# Designing a nanobody against a Cohnella DUF3906 family protein

The nanobody covers an exposed β-strand edge on a DUF3906 family protein from Cohnella, along with the loop leading into it and a neighboring acidic helix.

Target sequence: MFLYKLEVALEDKTVFMIVMGDSDEEVMNEAESHLSKYFVVPPKVREIVLVEKKRANKGAAYVLDRD

Starting nanobody: DVQLVESGGGLVQAGGSLRLSCAASGFTFIDYRDYWGRQAPGKGREWVSGIGYNGDGPAYASSVKGRFTISRDNAKNTLYLQMNNLKPEDTALYYCVKTTRLYDSGSPYTRYRFYWGQGTQVTVSS

Modelled complex:
């Protein structure tokens, strides 16, 4: 089980997504589903960058520097 | 330059069949996972069917399972959707999405790029 940090380039903006998964394939397959739950009208995804992953242990975290 | 061109849509009566194609331009193209989606008038986008790099793990939305078959021909860089027993509720703009894994020199990150077709209209009359 890993905690992933994804940078998701949409048509009109870039967002970061924090998601748990067992593999890169699983996380990438589910990414658009997560976006569709968040956005009322989900924008098209242009690109996803797998920025980081780490084991999903108690106390694992990512710091998101809001820019 | 990668472009996706869907074809095979049209007007068909309920119970009929259509075969959609999504041709990618660009001969050295490494896929991760491709899928078909559709957008009915006045509705959001719906995932329809997906397939892996070597044809692995075809998957279908419950609304189309048993009627639609996804396939791909890697030699032609083409994704297919065979649609049988079409219903009026299948009326939608059908689009393909192809993803590629990119390896940039000097970058430690794995990048997945998404390419979207413009779509082909399927209209099923009762």
């Amino acid at each position: 089980m890993f905690l992933y940090k994804l940078e998701v380039a949409l048509e009109d903006k870039t967002v970061f997504m924090i998601v748990m998964g067992d593999s890169d394939e699983e996380v990438m397959n589910e990414a658009e589903s997560h976006l569709s739950k968040y956005f009322v009208v989900p924008p098209k995804v242009r690109e996803i960058v797998l920025v980081e992953k780490k084991r999903a242990n108690k106390g694992a975290a990512y710091v998101l520097d809001r820019d | 330059d990668v472009q996706l061109v869907e074809s095979g849509g049209g007007l068909v009566q309920a119970g009929g069949s259509l075969r959609l194609s999504c041709a990618a331009s660009g001969f050295t193209f490494i896929d991760y996972r491709d899928y078909w989606g559709r957008q009915a008038p006045g509705k959001g986008r719906e995932w329809v069917s997906g397939i892996g790099y070597n044809g692995d793990g075809p998957a279908y939305a419950s609304s189309v399972k048993g009627r639609f078959t996804i396939s791909r021909d890697n030699a032609k860089n083409t994704l297919y959707l065979q649609m049988n027993n079409l219903k009026p509720e299948d009326t939608a703009l059908y689009y393909c999405v192809k993803t590629t894994r990119l390896y940039d020199s000097g970058s430690p990150y794995t990048r997945y790029r998404f390419y979207w077709g413009q779509g082909t209209q399927v209209t099923v009359s009762s």

Numbering is sequential along each chain, with no antibody scheme. In the binder's CDR3, T110, Y112 and F114 pair backbone to backbone with target L50, I48 and R46, while R111 and R113 form salt bridges with target E47. CDR1 meets the target helix at M28 and E32. Every structure and binding outcome here is computed rather than measured. Each step starts from the best design so far, the reference, and its mutations are kept only where stated.

1. Y to H at position 32 and L to H at position 102 leave predicted binding about the same. In CDR1, residue 32 stops resting on target M28, and in CDR3, residue 102 gives up a glancing contact with target E47. Neither contact appears essential in this design.

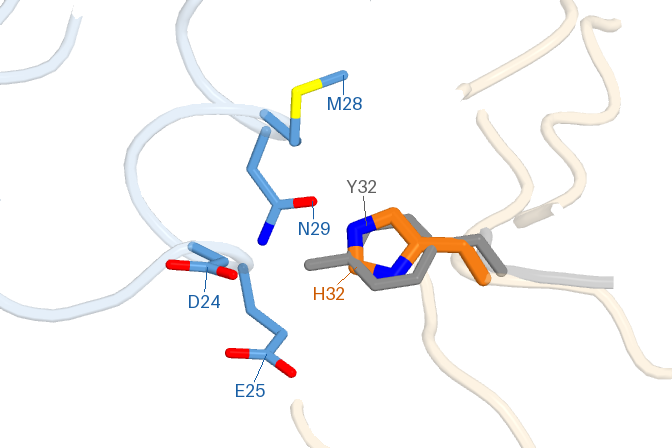
Y to H at position 32, old side chain gray and new orange, with target D24, E25, M28 and N29 in blue. In every panel, a dashed line is a polar contact in that particular model; the description keeps to bonds found in a majority of the models.

2. R to L at position 111 and F to E at position 114 are predicted to impair binding severely. No reliable pose emerges. Previously, R111 paired with target E47 and F114 lay against target V45, R46 and I48. Removing a positive charge and putting a carboxylate on that largely nonpolar patch could both hurt.

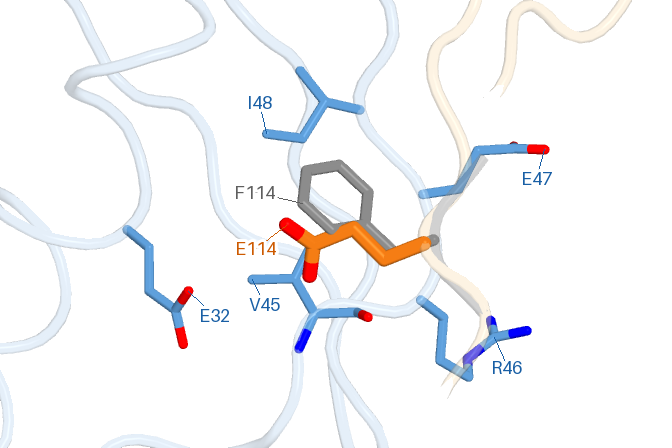
F to E at position 114, overlaid on the reference pose, with target E32 and V45 to I48.

3. With L to A at position 102 and Y to H at position 112, predicted binding hardly changes. The pose shifts, but histidine keeps both the contact with target M28 and the backbone bond to I48, so a smaller ring seems adequate.

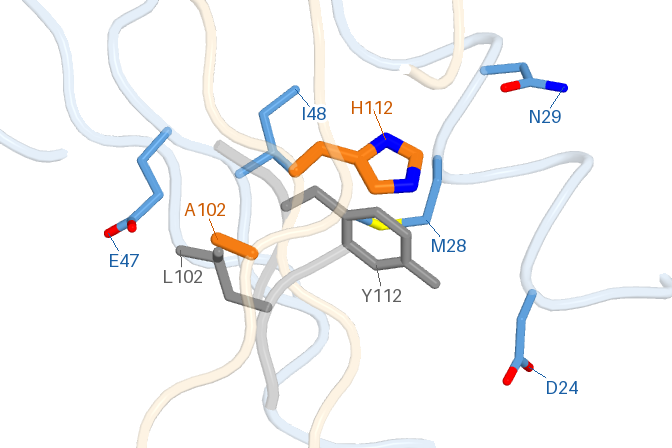
Y to H at position 112 and L to A at position 102, near target M28, E47 and I48.

4. T to V at position 99 and T to G at position 110 are predicted to improve binding, giving a new reference. Residue 99 has no lasting target contact either way. Glycine preserves the backbone bond to target L50, while binder Y109 trades target V49 for L50. Glycine's flexibility may let its neighbor settle better.

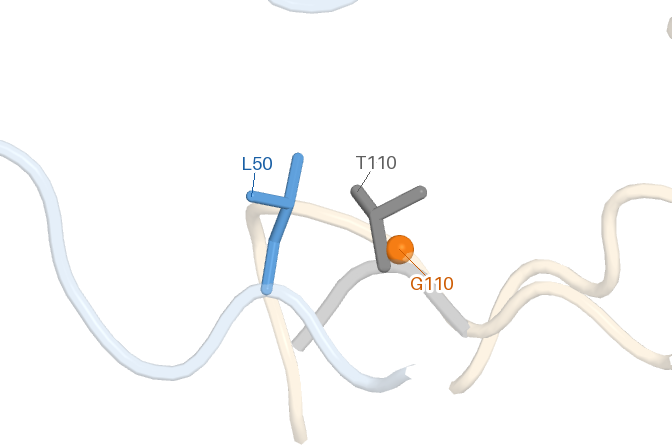
T to G at position 110, beside target L50.

5. The calculation is indifferent to Y to M at position 112 with R to N at position 113. Methionine keeps the backbone pairing and touches target M28 and I48. Asparagine replaces the salt bridge to target E47 with a hydrogen bond, suggesting that position 113 can manage without a charge.

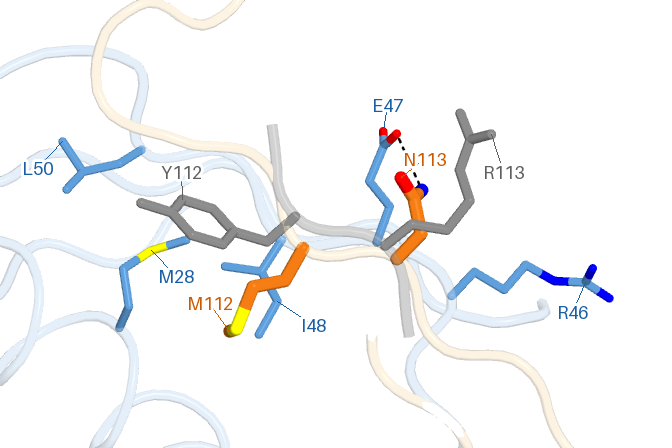
Y to M at position 112 and R to N at position 113, near target M28, E47 and I48.

6. G to N at position 57 and L to S at position 102 are predicted to strengthen binding, and both are kept. N57, in CDR2, only grazes target E25, and residue 102 has no persistent contact before or after. The contacts do not explain this gain.

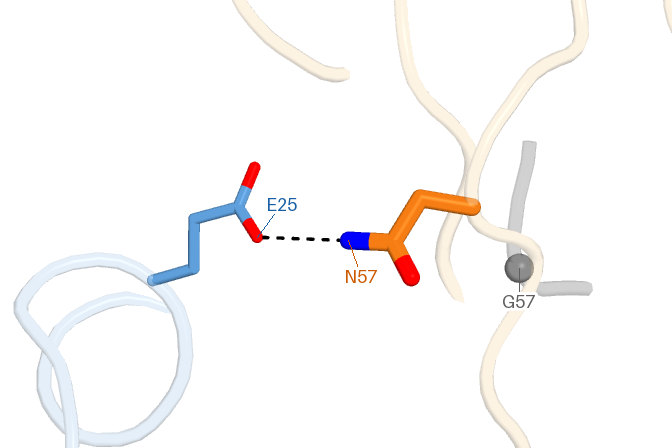
G to N at position 57, near target E25.

7. G to R at position 106 and F to Y at position 114 are favored by the calculation and join the reference. Residue 106 loses a marginal contact with target V49. Tyrosine retains the phenylalanine's interactions and also leans on target E32, hydrogen bonding to it. That hydroxyl is the likelier source of the gain, though the mutations are not tested separately.

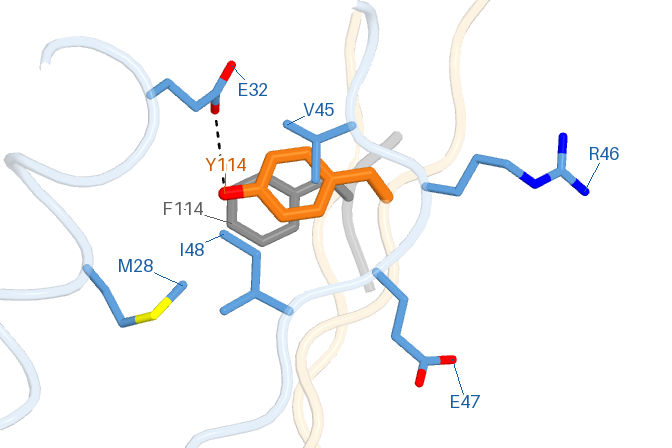
F to Y at position 114, among target E32, V45, R46 and I48.

8. Y to N at position 32 and Y to K at position 114 are predicted to weaken binding greatly. Binder residue 32 lets go of target E25 and M28. Lysine forms a salt bridge with target E32 but no longer packs against R46 and I48, so charge pairing may be a poor substitute for the ring.

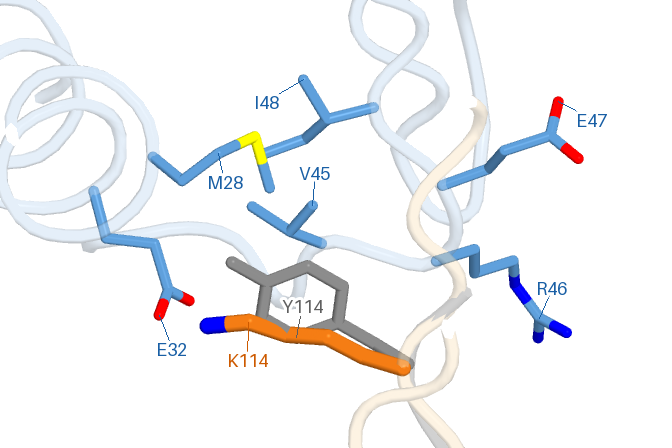
Y to K at position 114, with target E32, V45, R46 and I48.

9. G to Q at position 110 and Y to L at position 112 are strongly disfavored by the calculation. Both backbone bonds survive and glutamine reaches target M28, but residue 112 loses target L50, and binder Y32 switches from target E25 to N29. Either the loss of glycine or leucine's branched shape could be responsible.

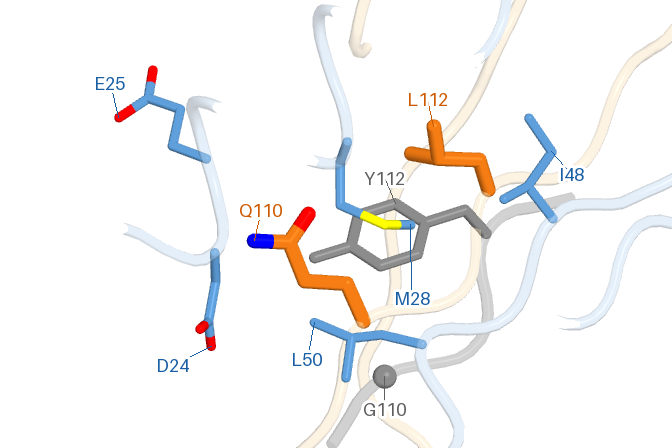
Y to L at position 112 and G to Q at position 110, near target M28, I48 and L50.

10. P to I at position 58 and G to T at position 110 sharply impair predicted binding. Residue 58 makes no stable target contact in either form. Threonine rests against target L50, while binder Y109 loses target L50 and E52. This fits the idea that a side chain at 110 hinders its neighbor, although removing proline could also alter CDR2.

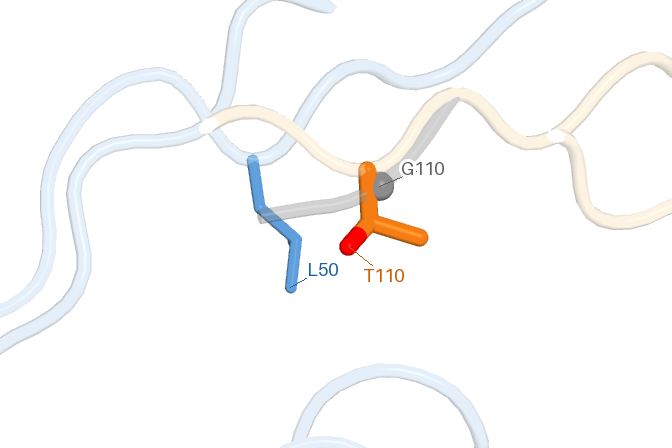
G to T at position 110, beside target L50.

11. Y to I at position 32 and S to M at position 107 are predicted to weaken binding substantially. Methionine gains contact with target V49, but isoleucine loses the hydrogen bond to target E25 and the packing against E25 and M28. Since histidine at 32 was tolerated without contacts in step 1, those losses may be only part of the explanation.

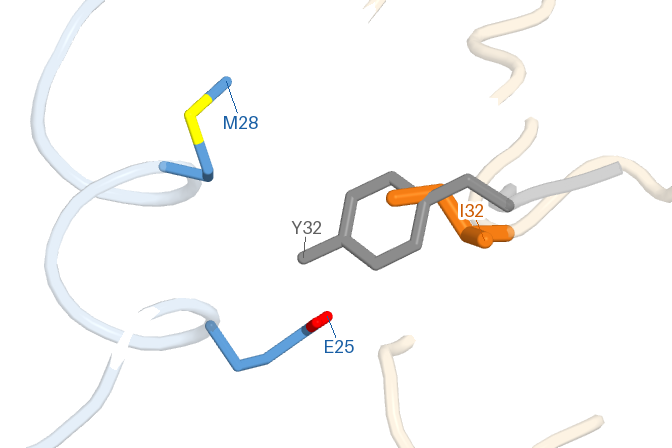
Y to I at position 32, near target E25 and M28.

12. G to T at position 110 with Y to F at position 114 is heavily disfavored by the calculation. The ring stays on the target strand but loses its hydrogen bond to target E32, and binder Y109 comes away from target L50, E52 and K53. Both reversions plausibly contribute.

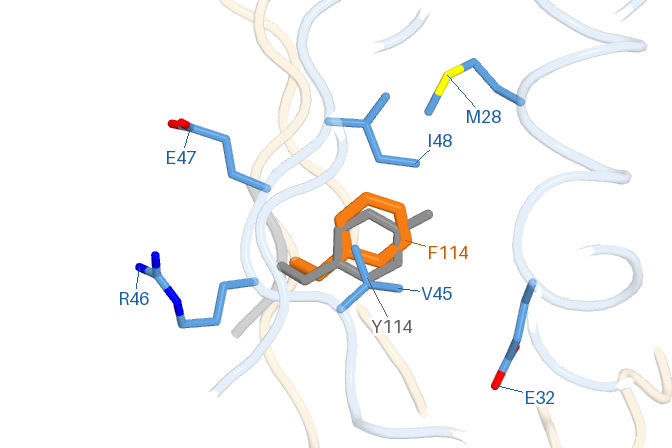
Y to F at position 114, with target M28, E32, V45 and I48.

13. Y to K at position 109 and R to K at position 111 have little effect on predicted binding. K109 still lies against target L50 and E52, and K111 against target E47 and V49, though without the salt bridge. Lysine's long chain apparently preserves enough packing. Binder Y32 also loses target E25 at no evident cost.

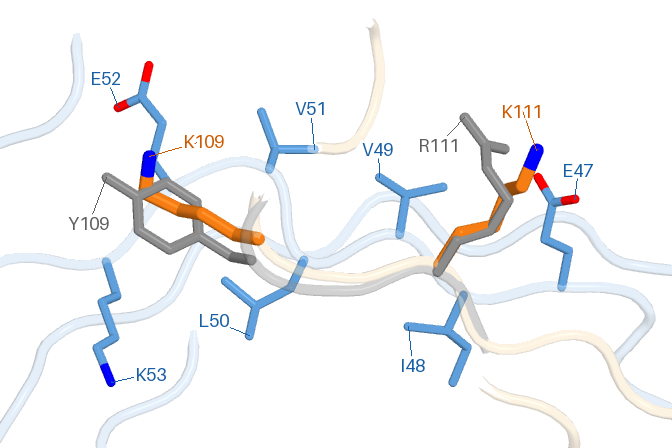
Y to K at position 109 and R to K at position 111, along target E47 to K53.

14. Y to L at position 32 and Y to F at position 114 are predicted to impair binding. Leucine does not hold target E25 or M28, and phenylalanine cannot hydrogen bond to target E32. Binder framework residues R45 and Y95 pick up contacts with that glutamate, apparently without making up the difference.

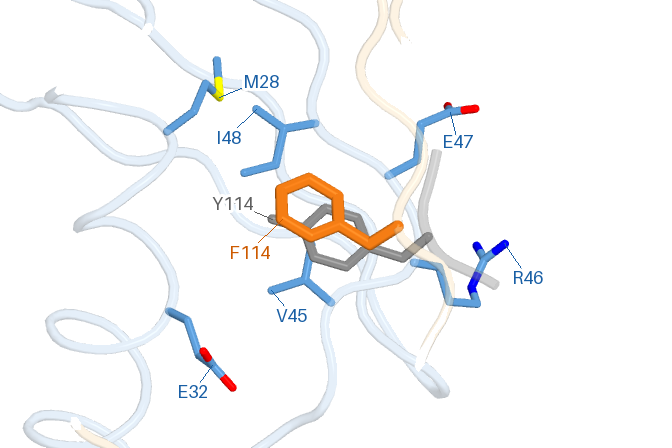
Y to F at position 114, near target E32, V45, R46 and I48.

15. S to T at position 107 and G to T at position 110 weaken predicted binding. Residue 107 loses only a faint contact with target V49. Binder Y109 leaves target L50, E52 and K53 for V49, again suggesting that threonine at 110 displaces it.

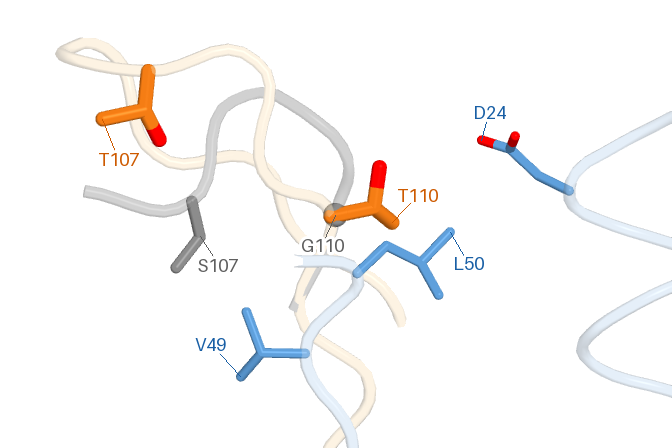
G to T at position 110 and S to T at position 107, near target V49 and L50.

16. S to L at position 107 and Y to E at position 114 are predicted to impair binding greatly. Leucine gains target V49, but glutamate keeps only the contact with target V45 and the backbone bond to R46. It probably repels target E32, which also loses its hydrogen bond from binder Y35.

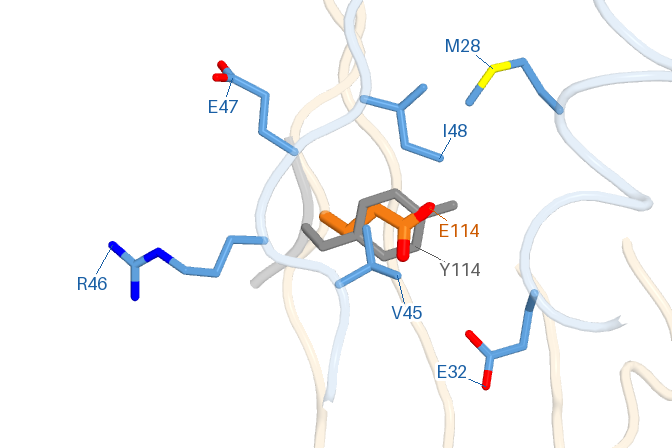
Y to E at position 114, with target E32, V45, R46 and I48.

17. Y to S at position 109 and Y to I at position 112 are strongly disfavored by the calculation. Serine touches target L50 but no longer E52 or K53, while isoleucine keeps target M28 and loses L50. Thinner coverage of this end of the strand is a plausible cause.

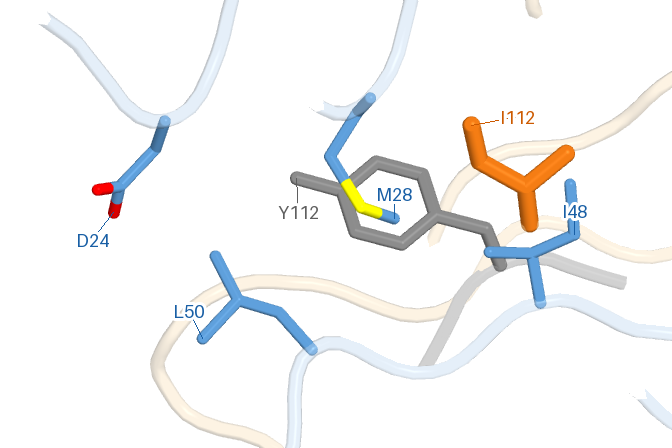
Y to I at position 112, near target M28, I48 and L50.

18. R to Q at position 111 and R to Y at position 113 are predicted to weaken binding drastically. The binder cannot be placed reliably, so its new contacts are unknown. Both arginines formed salt bridges with target E47. Steps 5 and 13 each tolerated losing one bridge, which suggests that some positive charge must remain here.

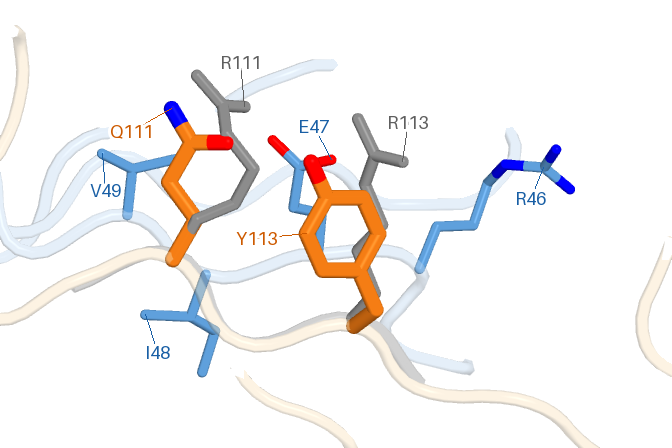
R to Q at position 111 and R to Y at position 113, overlaid on the reference pose, with target R46 to V49.

The best design is the reference from step 7, carrying N57, V99, S102, R106, G110 and Y114. It is predicted to bind far better than the starting nanobody, with a confidently modelled interface.

Final nanobody: DVQLVESGGGLVQAGGSLRLSCAASGFTFIDYRDYWGRQAPGKGREWVSGIGYNGDNPAYASSVKGRFTISRDNAKNTLYLQMNNLKPEDTALYYCVKVTRSYDSRSPYGRYRYYWGQGTQVTVSS

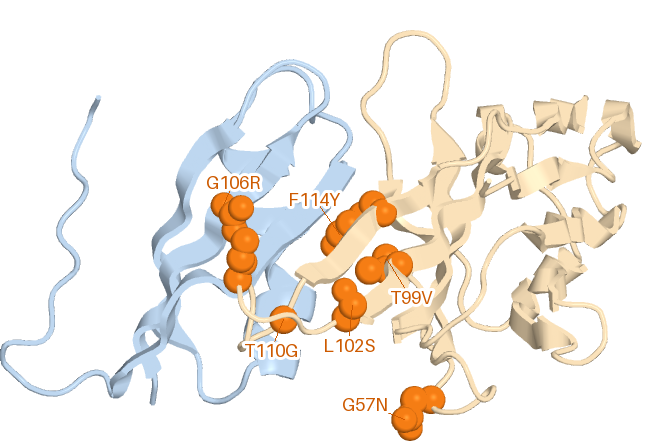
The final complex, target pale blue and binder pale orange, with side chains that differ from the start as orange spheres.

Against this target, the predictions favor a CDR3 that pairs with the exposed strand through the backbone of binder positions 110, 112 and 114. They prefer glycine at 110, beside a tyrosine or lysine at 109 that can reach target L50 and E52. Position 112 accepts tyrosine, histidine or methionine against target M28. Tyrosine suits 114, covering target V45, R46 and I48 while hydrogen bonding to E32. Facing target E47, they favor a long cationic side chain at 111, with arginine or asparagine at 113. Around this core, binder Y32, R33 and Y35 meet the helix, and framework R45 and W116 hold the target loop.

The changes to avoid, all judged from paired mutations, are a charge at 114, threonine or glutamine at 110, leucine or isoleucine at 32 or 112, asparagine at 32, serine at 109, and an uncharged residue at 111. Extra hydrophobic contact from position 107 does not rescue predicted binding in either variant that gains it.